# Antibody Fv substitutions against an anti-sigma factor antagonist

The target is an anti-sigma factor antagonist from Pseudomonadota.

Target sequence: MMQVDVRDDAGIVLIEPTGDIDGKTAPDFQDQVLVRVQPGARIVLNLARVPFMSSAGLRSMLLIYREAKSRGAKVVLAQVNKDIRGSMSATGFLSFFVVCDSVQDGMREAGG

Starting Fv, numbered sequentially along each chain: VH: EVKLQESGPSLVKPSQTLSLTCSVTGDIDPDSAYSWIRQFPGNRLEYMGFVTSSGKTKYNPSLKSRISITRDTSKNQYYLDLNSVTTEDTAVYYCANNGNAYWGQGTTVTVSS VL: DIELTQSPATLSVTPGNSVSISCRASQSLSDDSLGALLFWYQQKSHESPRLLIKYVDILESGIPSRFSGSGSGTDFTLSINSVETEDLAVYFCQQAENFKFTFGGGTKLEIK

Predicted complex (target, then binder):
Amino acid sequence: MMQVDVRDDAGIVLIEPTGDIDGKTAPDFQDQVLVRVQPGARIVLNLARVPFMSSAGLRSMLLIYREAKSRGAKVVLAQVNKDIRGSMSATGFLSFFVVCDSVQDGMREAGG
Amino acid sequence: EVKLQESGPSLVKPSQTLSLTCSVTGDIDPDSAYSWIRQFPGNRLEYMGFVTSSGKTKYNPSLKSRISITRDTSKNQYYLDLNSVTTEDTAVYYCANNGNAYWGQGTTVTVSS
Amino acid sequence: DIELTQSPATLSVTPGNSVSISCRASQSLSDDSLGALLFWYQQKSHESPRLLIKYVDILESGIPSRFSGSGSGTDFTLSINSVETEDLAVYFCQQAENFKFTFGGGTKLEIK
Repeated sequence: MMQVDVRDDAGIVLIEPTGDIDGKTAPDFQDQVLVRVQPGARIVLNLARVPFMSSAGLRSMLLIYREAKSRGAKVVLAQVNKDIRGSMSATGFLSFFVVCDSVQDGMREAGG
Repeated sequence: EVKLQESGPSLVKPSQTLSLTCSVTGDIDPDSAYSWIRQFPGNRLEYMGFVTSSGKTKYNPSLKSRISITRDTSKNQYYLDLNSVTTEDTAVYYCANNGNAYWGQGTTVTVSS
Repeated sequence: DIELTQSPATLSVTPGNSVSISCRASQSLSDDSLGALLFWYQQKSHESPRLLIKYVDILESGIPSRFSGSGSGTDFTLSINSVETEDLAVYFCQQAENFKFTFGGGTKLEIK
């Protein structure tokens, strides 16, 4: 039920969810991202339009992290708001992902 | 490497406010959240709350009416205020960051008349 | 609130043998094997707690590979393979569901 925009730009997949990632939306968000986590994939997950992420959302992000690591894919986060960054920091989650302030920086990081 | 150091009084009287400072030095991550955790006699650990880089807080509901966690970004200091203390607040108080990957050494606070 | 119950309270082991420490949650922390916001800490006498494992089974940087974690749902285990004398400590589990952090009561590991 969650809107997730996906674009392919020069071999990098840009994924842009819209809305809260919580117990209701996290399974759908997770499934839409995981289909793109292919061997060697380069992904920018732009959270600019995600105001809130619950612990269910973090569990989905953990699954995305594990799958990306397993498949040699790279997932970079962009435009994570301060509230979500705080929750990720408090749970030690930030160390799993490179977090960029802009999509442009995210694209460079994922491509490198 | 980041280093955390707790400081403040070791003895506080019942009904007073306990005020502690966490001073942070070294390789500081500007996005880090900072937590306060206490350990009671007998080893039981209790998470008290955290403050984010933007100053937003999340508190343990059992402490919500008495706790305040604040920060001074210019000093890299993080503060715990716990109001209306009782002897049940006697504990070792720790600050920690980055998902509790880094802890201070702790400071012992005794609440006694 | 989610209560964490650790067992045993005290464990005595000869160096070189293996041990397991149990952490049981009062309600499920995850619906599958993908892991939960479940952490393990070591605390040696007169020291601060030290993070060992995050998210059930992810070893923190610098922690010896003889430590491992497993579990799902309500049942989680910290395993120490080939215990060394330096492992004398109290071990705690901790969960972060809904960012309402709680700790287990601890398990003391003694070395014979």

All structures and binding effects below come from computational prediction, not measurement.

1. The first candidate combines heavy S54T, heavy N98D and light L34G. Originally, heavy Ser54 rests on target Lys82, heavy Asn98 grazes target Ser89, and light Leu34 touches target Leu63 and Arg66. The prediction is a gain in affinity, making this candidate the template for further changes. Heavy Thr54 and Asp98 add hydrogen bonds to target Asp83 and Ser89 respectively, perhaps outweighing the contact surrendered by light Gly34.

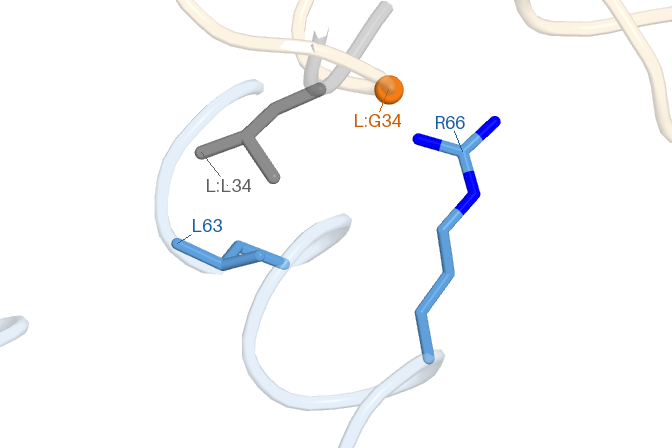
Light L34G near target Leu63 and Arg66, with the old side chain gray, the new orange and the target blue. Only one of the repeated predictions is pictured each time, with dashes for its possible hydrogen bonds; the text follows the consensus of the predictions, so the two can differ.

2. Heavy G99Y, light G34M and light F99Y come next. Heavy Gly99 bonds backbone to backbone with target Ser89, light Gly34 skims target Arg66, and light Phe99 lies against target Leu58 and Thr91. With these applied, predicted binding is greatly reduced. All three gain contacts, but heavy Tyr99 now presses on target Thr91 and Gly92, where there may be little room.

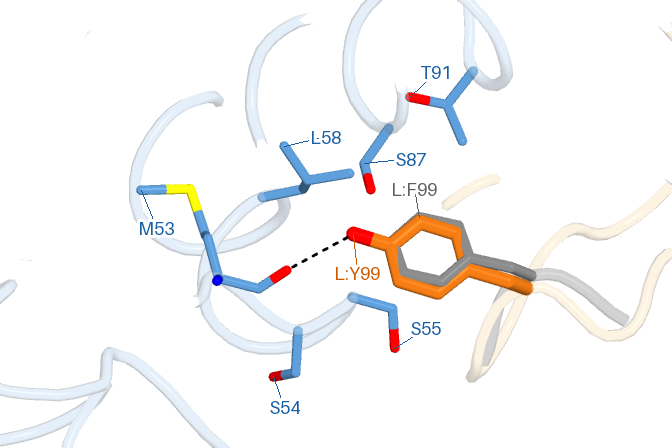
Light F99Y with target Met53, Leu58, Ser87 and Thr91.

3. Heavy S32R accompanies light D57H and E97R. Heavy Ser32 brushes target Ser89, while light Asp57 and Glu97 form salt bridges with target Arg66 and Arg59 respectively. The computed verdict is strongly destabilizing for binding. Both bridges vanish and light Arg97 sits near target Arg59, so lost attraction and added repulsion are likely causes.

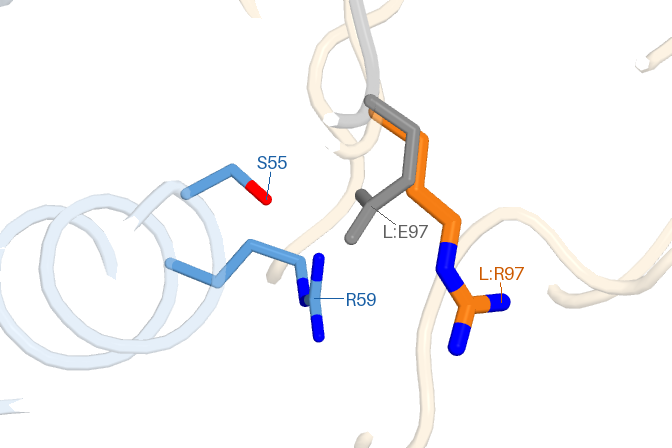
Light E97R with target Ser55 and Arg59.

4. This candidate carries heavy D31Y with light L29Y and K54L. Heavy Asp31 pairs with target Lys82 and Arg85, light Leu29 grazes target Arg59, and the framework residue light Lys54 hydrogen-bonds to target Gly92 and Ser95. In short, the prediction is much worse. Heavy Tyr31 and light Leu54 still touch the target, but packing apparently cannot replace the salt bridges and hydrogen bonds.

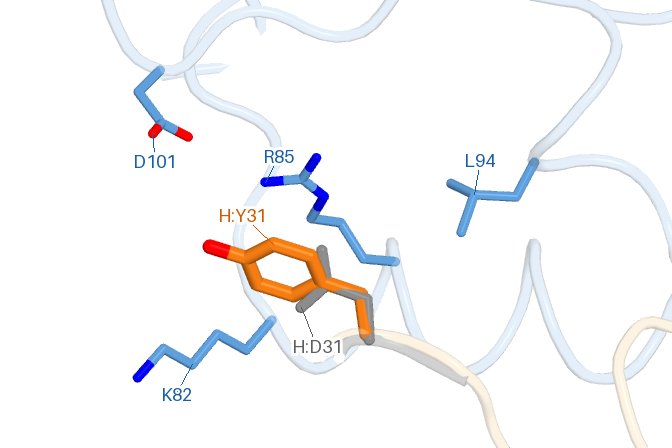
Heavy D31Y with target Lys82 and Arg85.

5. Heavy D29L and G99H replace an aspartate that skims target Leu94 and the glycine bonded to target Ser89. The variant is expected to lose much affinity. Heavy Leu29 finds no lasting partner. Heavy His99 reaches target Ala90, Thr91 and Gly92, while light Tyr55 loses its packing and a hydrogen bond at Thr91. As with tyrosine, bulk at heavy 99 may disturb its neighbors.

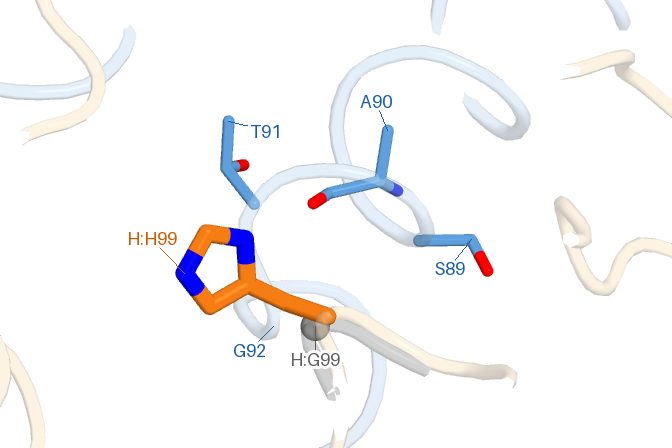
Heavy G99H with target Ser89, Ala90, Thr91 and Gly92.

6. Heavy A33E joins light S30R and K54N. Heavy Ala33 fits against target Ser89 and Ala90, light Ser30 brushes target Arg59, and light Lys54 bonds to target Gly92 and Ser95. This binder falls far below the template in predicted binding. Light Asn54 loses both bonds, light Arg30 meets a like charge, and heavy Glu33 brings charge against target Ala90; any could contribute.

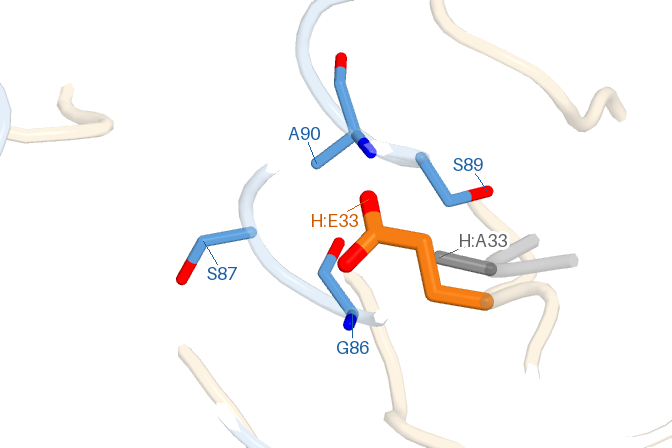
Heavy A33E with target Gly86, Ser89 and Ala90.

7. Light I58K and A96P alter an isoleucine resting on target Tyr65 and Phe96 and an alanine grazing target Ser55 and Thr91. The modelled result is a large loss in affinity. Light Lys58 hydrogen-bonds to target Tyr65 but approaches the positive target Lys69. Proline may also distort CDR-L3, since the adjacent light Glu97 releases target Ser55.

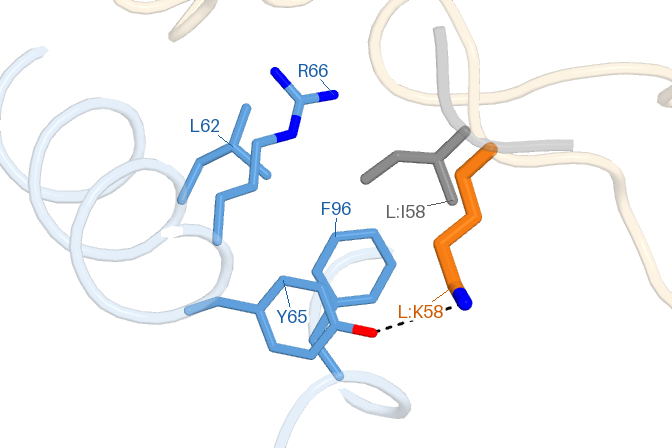
Light I58K with target Tyr65, Arg66 and Phe96.

8. Heavy S32A and light A96F change two marginal contacts, with target Ser89 and with target Ser55 and Thr91 respectively. With both applied, predicted binding is reduced. Light Phe96 settles on target Thr91, but light Leu37, Phe39 and Tyr55 each lose an interaction there, suggesting that the ring displaces existing partners.

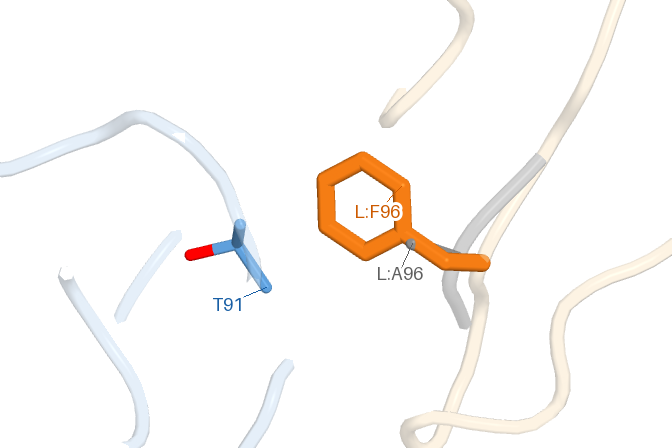
Light A96F with target Thr91.

9. Light S30Y, Y55V and F99D arrive together. Light Ser30 skims target Arg59, light Tyr55 spans target Leu62, Thr91, Phe93 and Phe96, and light Phe99 covers target Leu58 and Thr91. The combination is computed to destabilize binding severely. Light Tyr30 gains packing on Arg59, but light Val55 loses the hydrogen bonds to Thr91 and light Asp99 disengages. Removing two aromatic anchors probably dominates.

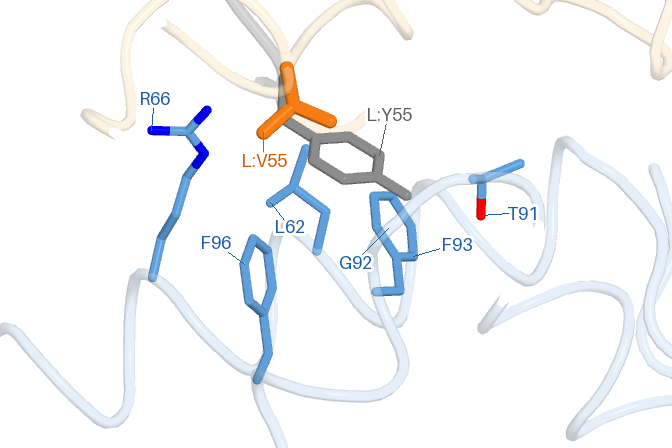
Light Y55V with target Leu62, Thr91, Phe93 and Phe96.

10. Heavy I28S and K58Y accompany light N98D. Neither heavy residue has a lasting target contact, and light Asn98 bonds through its backbone to target Ser55. In a word, the prediction is better, and this becomes the template. Light Asp98 keeps that bond, heavy Tyr58 grazes target Phe52 and Ser87, and heavy Thr52 gains a hydrogen bond to target Asp83 as heavy Lys56 loses its salt bridge there. The fit may improve indirectly, though no single substitution can be credited.

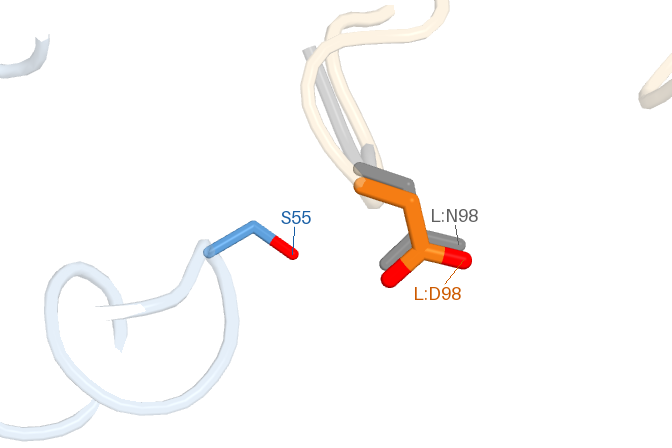
Light N98D with target Ser55.

11. Heavy S53Y joins light L37P and I58L. Heavy Ser53 brushes target Lys82, light Leu37 rests on target Arg59, and light Ile58 on target Phe96. The candidate is expected to lose substantial affinity. Heavy Tyr53 and light Leu58 broaden their contacts, but light Pro37 leaves the target and may reshape CDR-L1, where light Asp31 loses a salt bridge to Arg59.

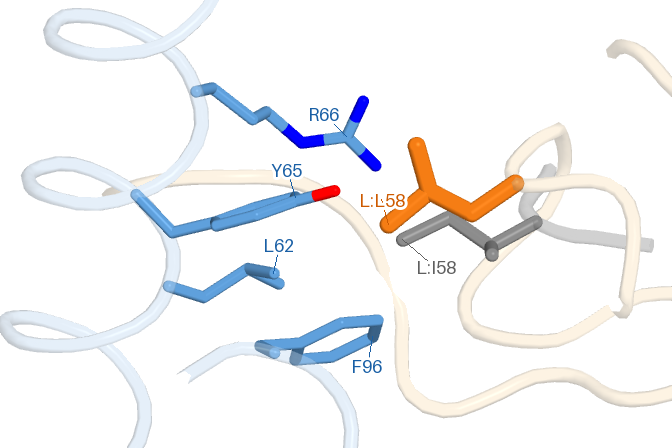
Light I58L with target Tyr65, Arg66 and Phe96.

12. Heavy A33Y and D98S combine with light F101Y. Heavy Ala33 touches target Gly86, Ser89 and Ala90, heavy Asp98 skims Ser89, and light Phe101 lies on target Ala90 and Thr91. This binder greatly underperforms the template in predicted binding. Heavy Tyr33 loses the backbone bond to Ser89, heavy Phe50 and Thr52 lose their packing, and light Tyr101 makes only faint contact. The added ring plausibly pries this close fit apart.

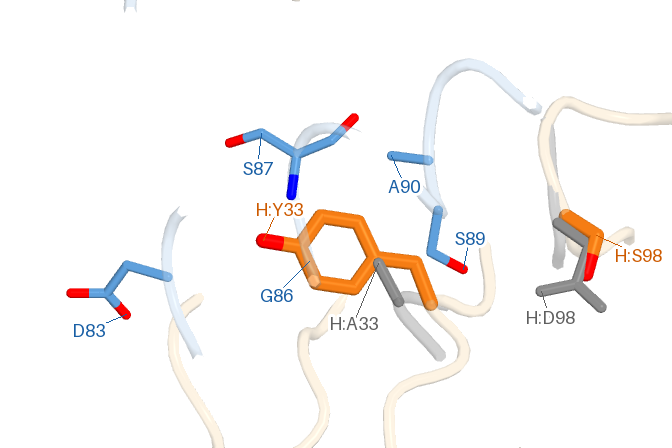
Heavy A33Y and D98S with target Gly86, Ser87, Ser89 and Ala90.

13. Light S33P and A36E alter CDR-L1 residues that only graze the target, around Arg59, Leu62 and Leu63. The prediction shows a gain in affinity, and both enter the template. Neither new side chain makes firm contact, but light Asp32 now engages target Gln30 and Leu63, while light Asp31 gives up its bridge to Arg59. A more favorable loop shape is a possible explanation.

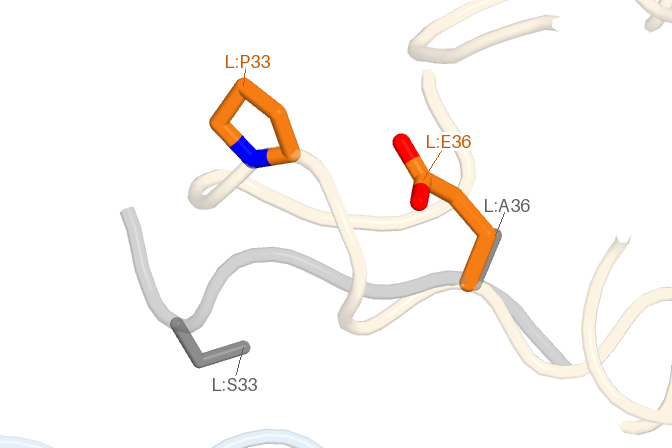
Light S33P and A36E, with the old binder laid onto the new pose and no target residue close enough to draw.

14. Heavy D31W, S32N and Y58E replace the aspartate paired with target Lys82 and Arg85 and two residues brushing target Ser89 and Phe52. Predicted binding is sharply reduced. Heavy Asn32 gains a hydrogen bond to Ser89, but heavy Glu58 disengages and heavy Trp31 offers only packing. Again, a ring seems a poor exchange for two salt bridges.

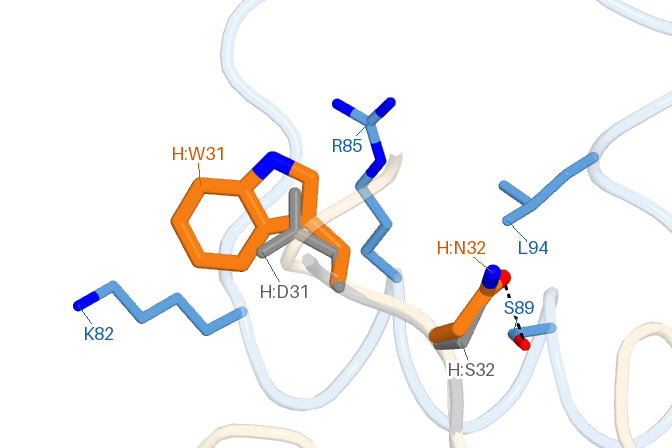
Heavy D31W and S32N with target Lys82, Arg85 and Ser89.

15. Heavy T54K accompanies light G35R and I58N. Heavy Thr54 hydrogen-bonds to target Asp83, light Gly35 skims target Arg59, Leu62 and Leu63, and light Ile58 touches target Phe96. The modelled effect on binding is strongly destabilizing. Light Arg35 makes new contacts, including target Gln30, but apparently at the expense of light Asp32. Heavy Lys54 loses the Asp83 bond and lies against the like-charged target Lys82.

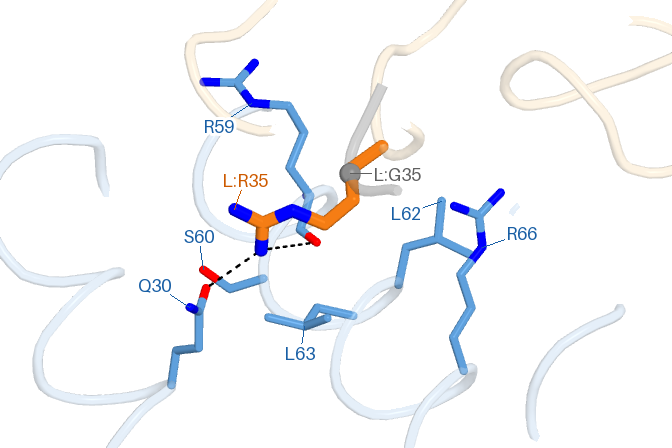
Light G35R with target Gln30, Arg59, Leu62 and Leu63.

16. Heavy F50I joins light S30G and A96N. Heavy Phe50 covers target Ala90, while the light residues graze target Arg59 and Thr91 respectively. In brief, the computed outcome is far worse. The substituted positions keep their partners, but heavy Ala33 and Thr52 leave target Gly86, suggesting that the ring supports the surrounding fit.

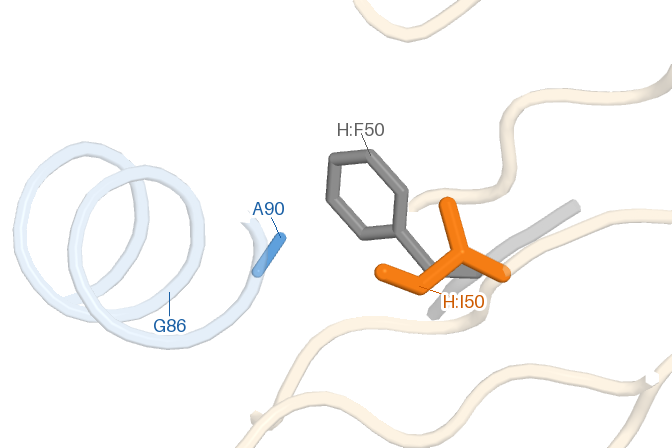
Heavy F50I with target Gly86 and Ala90.

17. Heavy D31E and S53A combine with light F101L. Heavy Asp31 bridges target Lys82 and Arg85, heavy Ser53 brushes Lys82, and light Phe101 rests on target Ala90 and Thr91. The variant is predicted to lose much affinity. Heavy Glu31 keeps only the Lys82 bridge, and the other two lose contact. Side-chain reach seems to matter even when chemical class is conserved.

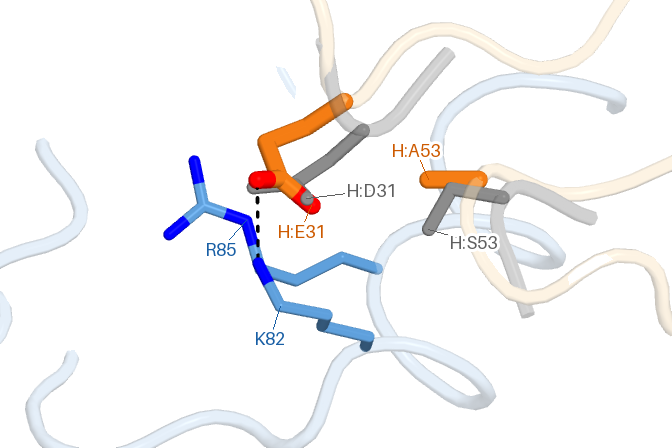
Heavy D31E and S53A with target Lys82 and Arg85.

18. Heavy F50L and D98Q replace the ring on target Ala90 and an aspartate skimming target Ser89, Gly92 and Leu94. This binder trails the template widely in predicted binding. Heavy Leu50 still touches Ala90, but heavy Ala33 again leaves target Gly86, and heavy Asp31 loses its bridge to target Lys82. The direct contacts explain little; weakened support from the ring is possible.

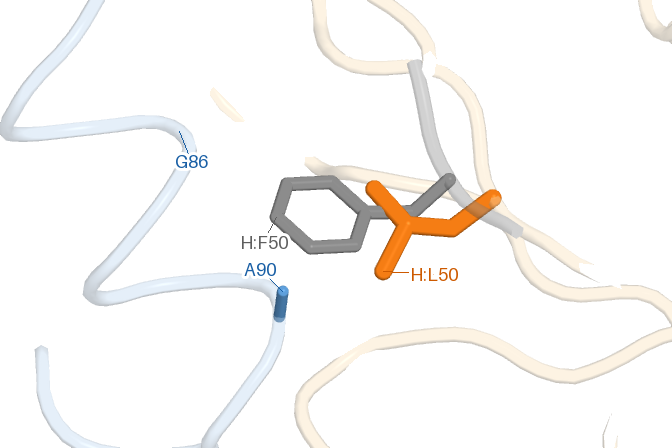
Heavy F50L with target Gly86 and Ala90.

The best design is candidate 13, with a confidently modelled interface and predicted binding far better than the start. It carries heavy I28S, S54T, K58Y and N98D, and light S33P, L34G, A36E and N98D.

Final sequence: VH: EVKLQESGPSLVKPSQTLSLTCSVTGDSDPDSAYSWIRQFPGNRLEYMGFVTSTGKTYYNPSLKSRISITRDTSKNQYYLDLNSVTTEDTAVYYCANDGNAYWGQGTTVTVSS VL: DIELTQSPATLSVTPGNSVSISCRASQSLSDDPGGELLFWYQQKSHESPRLLIKYVDILESGIPSRFSGSGSGTDFTLSINSVETEDLAVYFCQQAEDFKFTFGGGTKLEIK

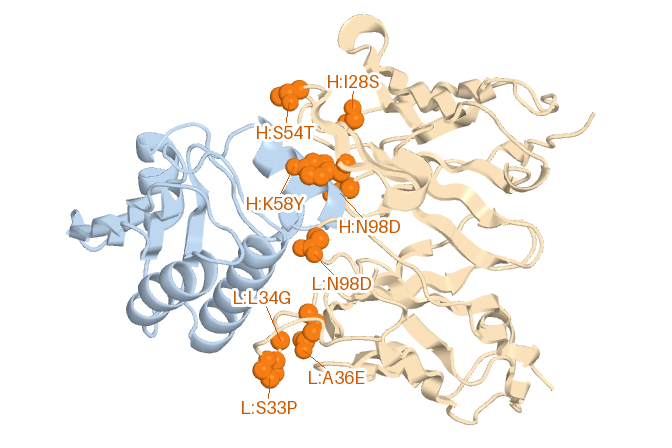
The final complex, with the target pale blue, the binder pale orange and side chains that differ from the start as orange spheres.

Because every candidate combines substitutions, preferences at single positions remain inferences. The predictions favor acidic partners for the target's basic residues: heavy Asp31 for Lys82 and Arg85, light Glu97 for Arg59, and light Asp57 for Arg66. Hydrogen bonds from heavy Thr52 and Thr54 suit target Asp83, and those from light Lys54 suit target Gly92 and Ser95.

They also favor aromatic rings at heavy 50 and light 55, 99 and 101, covering target Leu58, Leu62, Ala90, Thr91, Phe93 and Phe96, with light Leu37 and Ile58 adding aliphatic packing. Heavy Ala33, heavy Gly99 and light Ala96 appear best kept small beside the target stretch from Gly86 to Gly92. The changes to avoid are added bulk there, loss of the aromatic anchors, and positive charge near the target's arginines and lysines.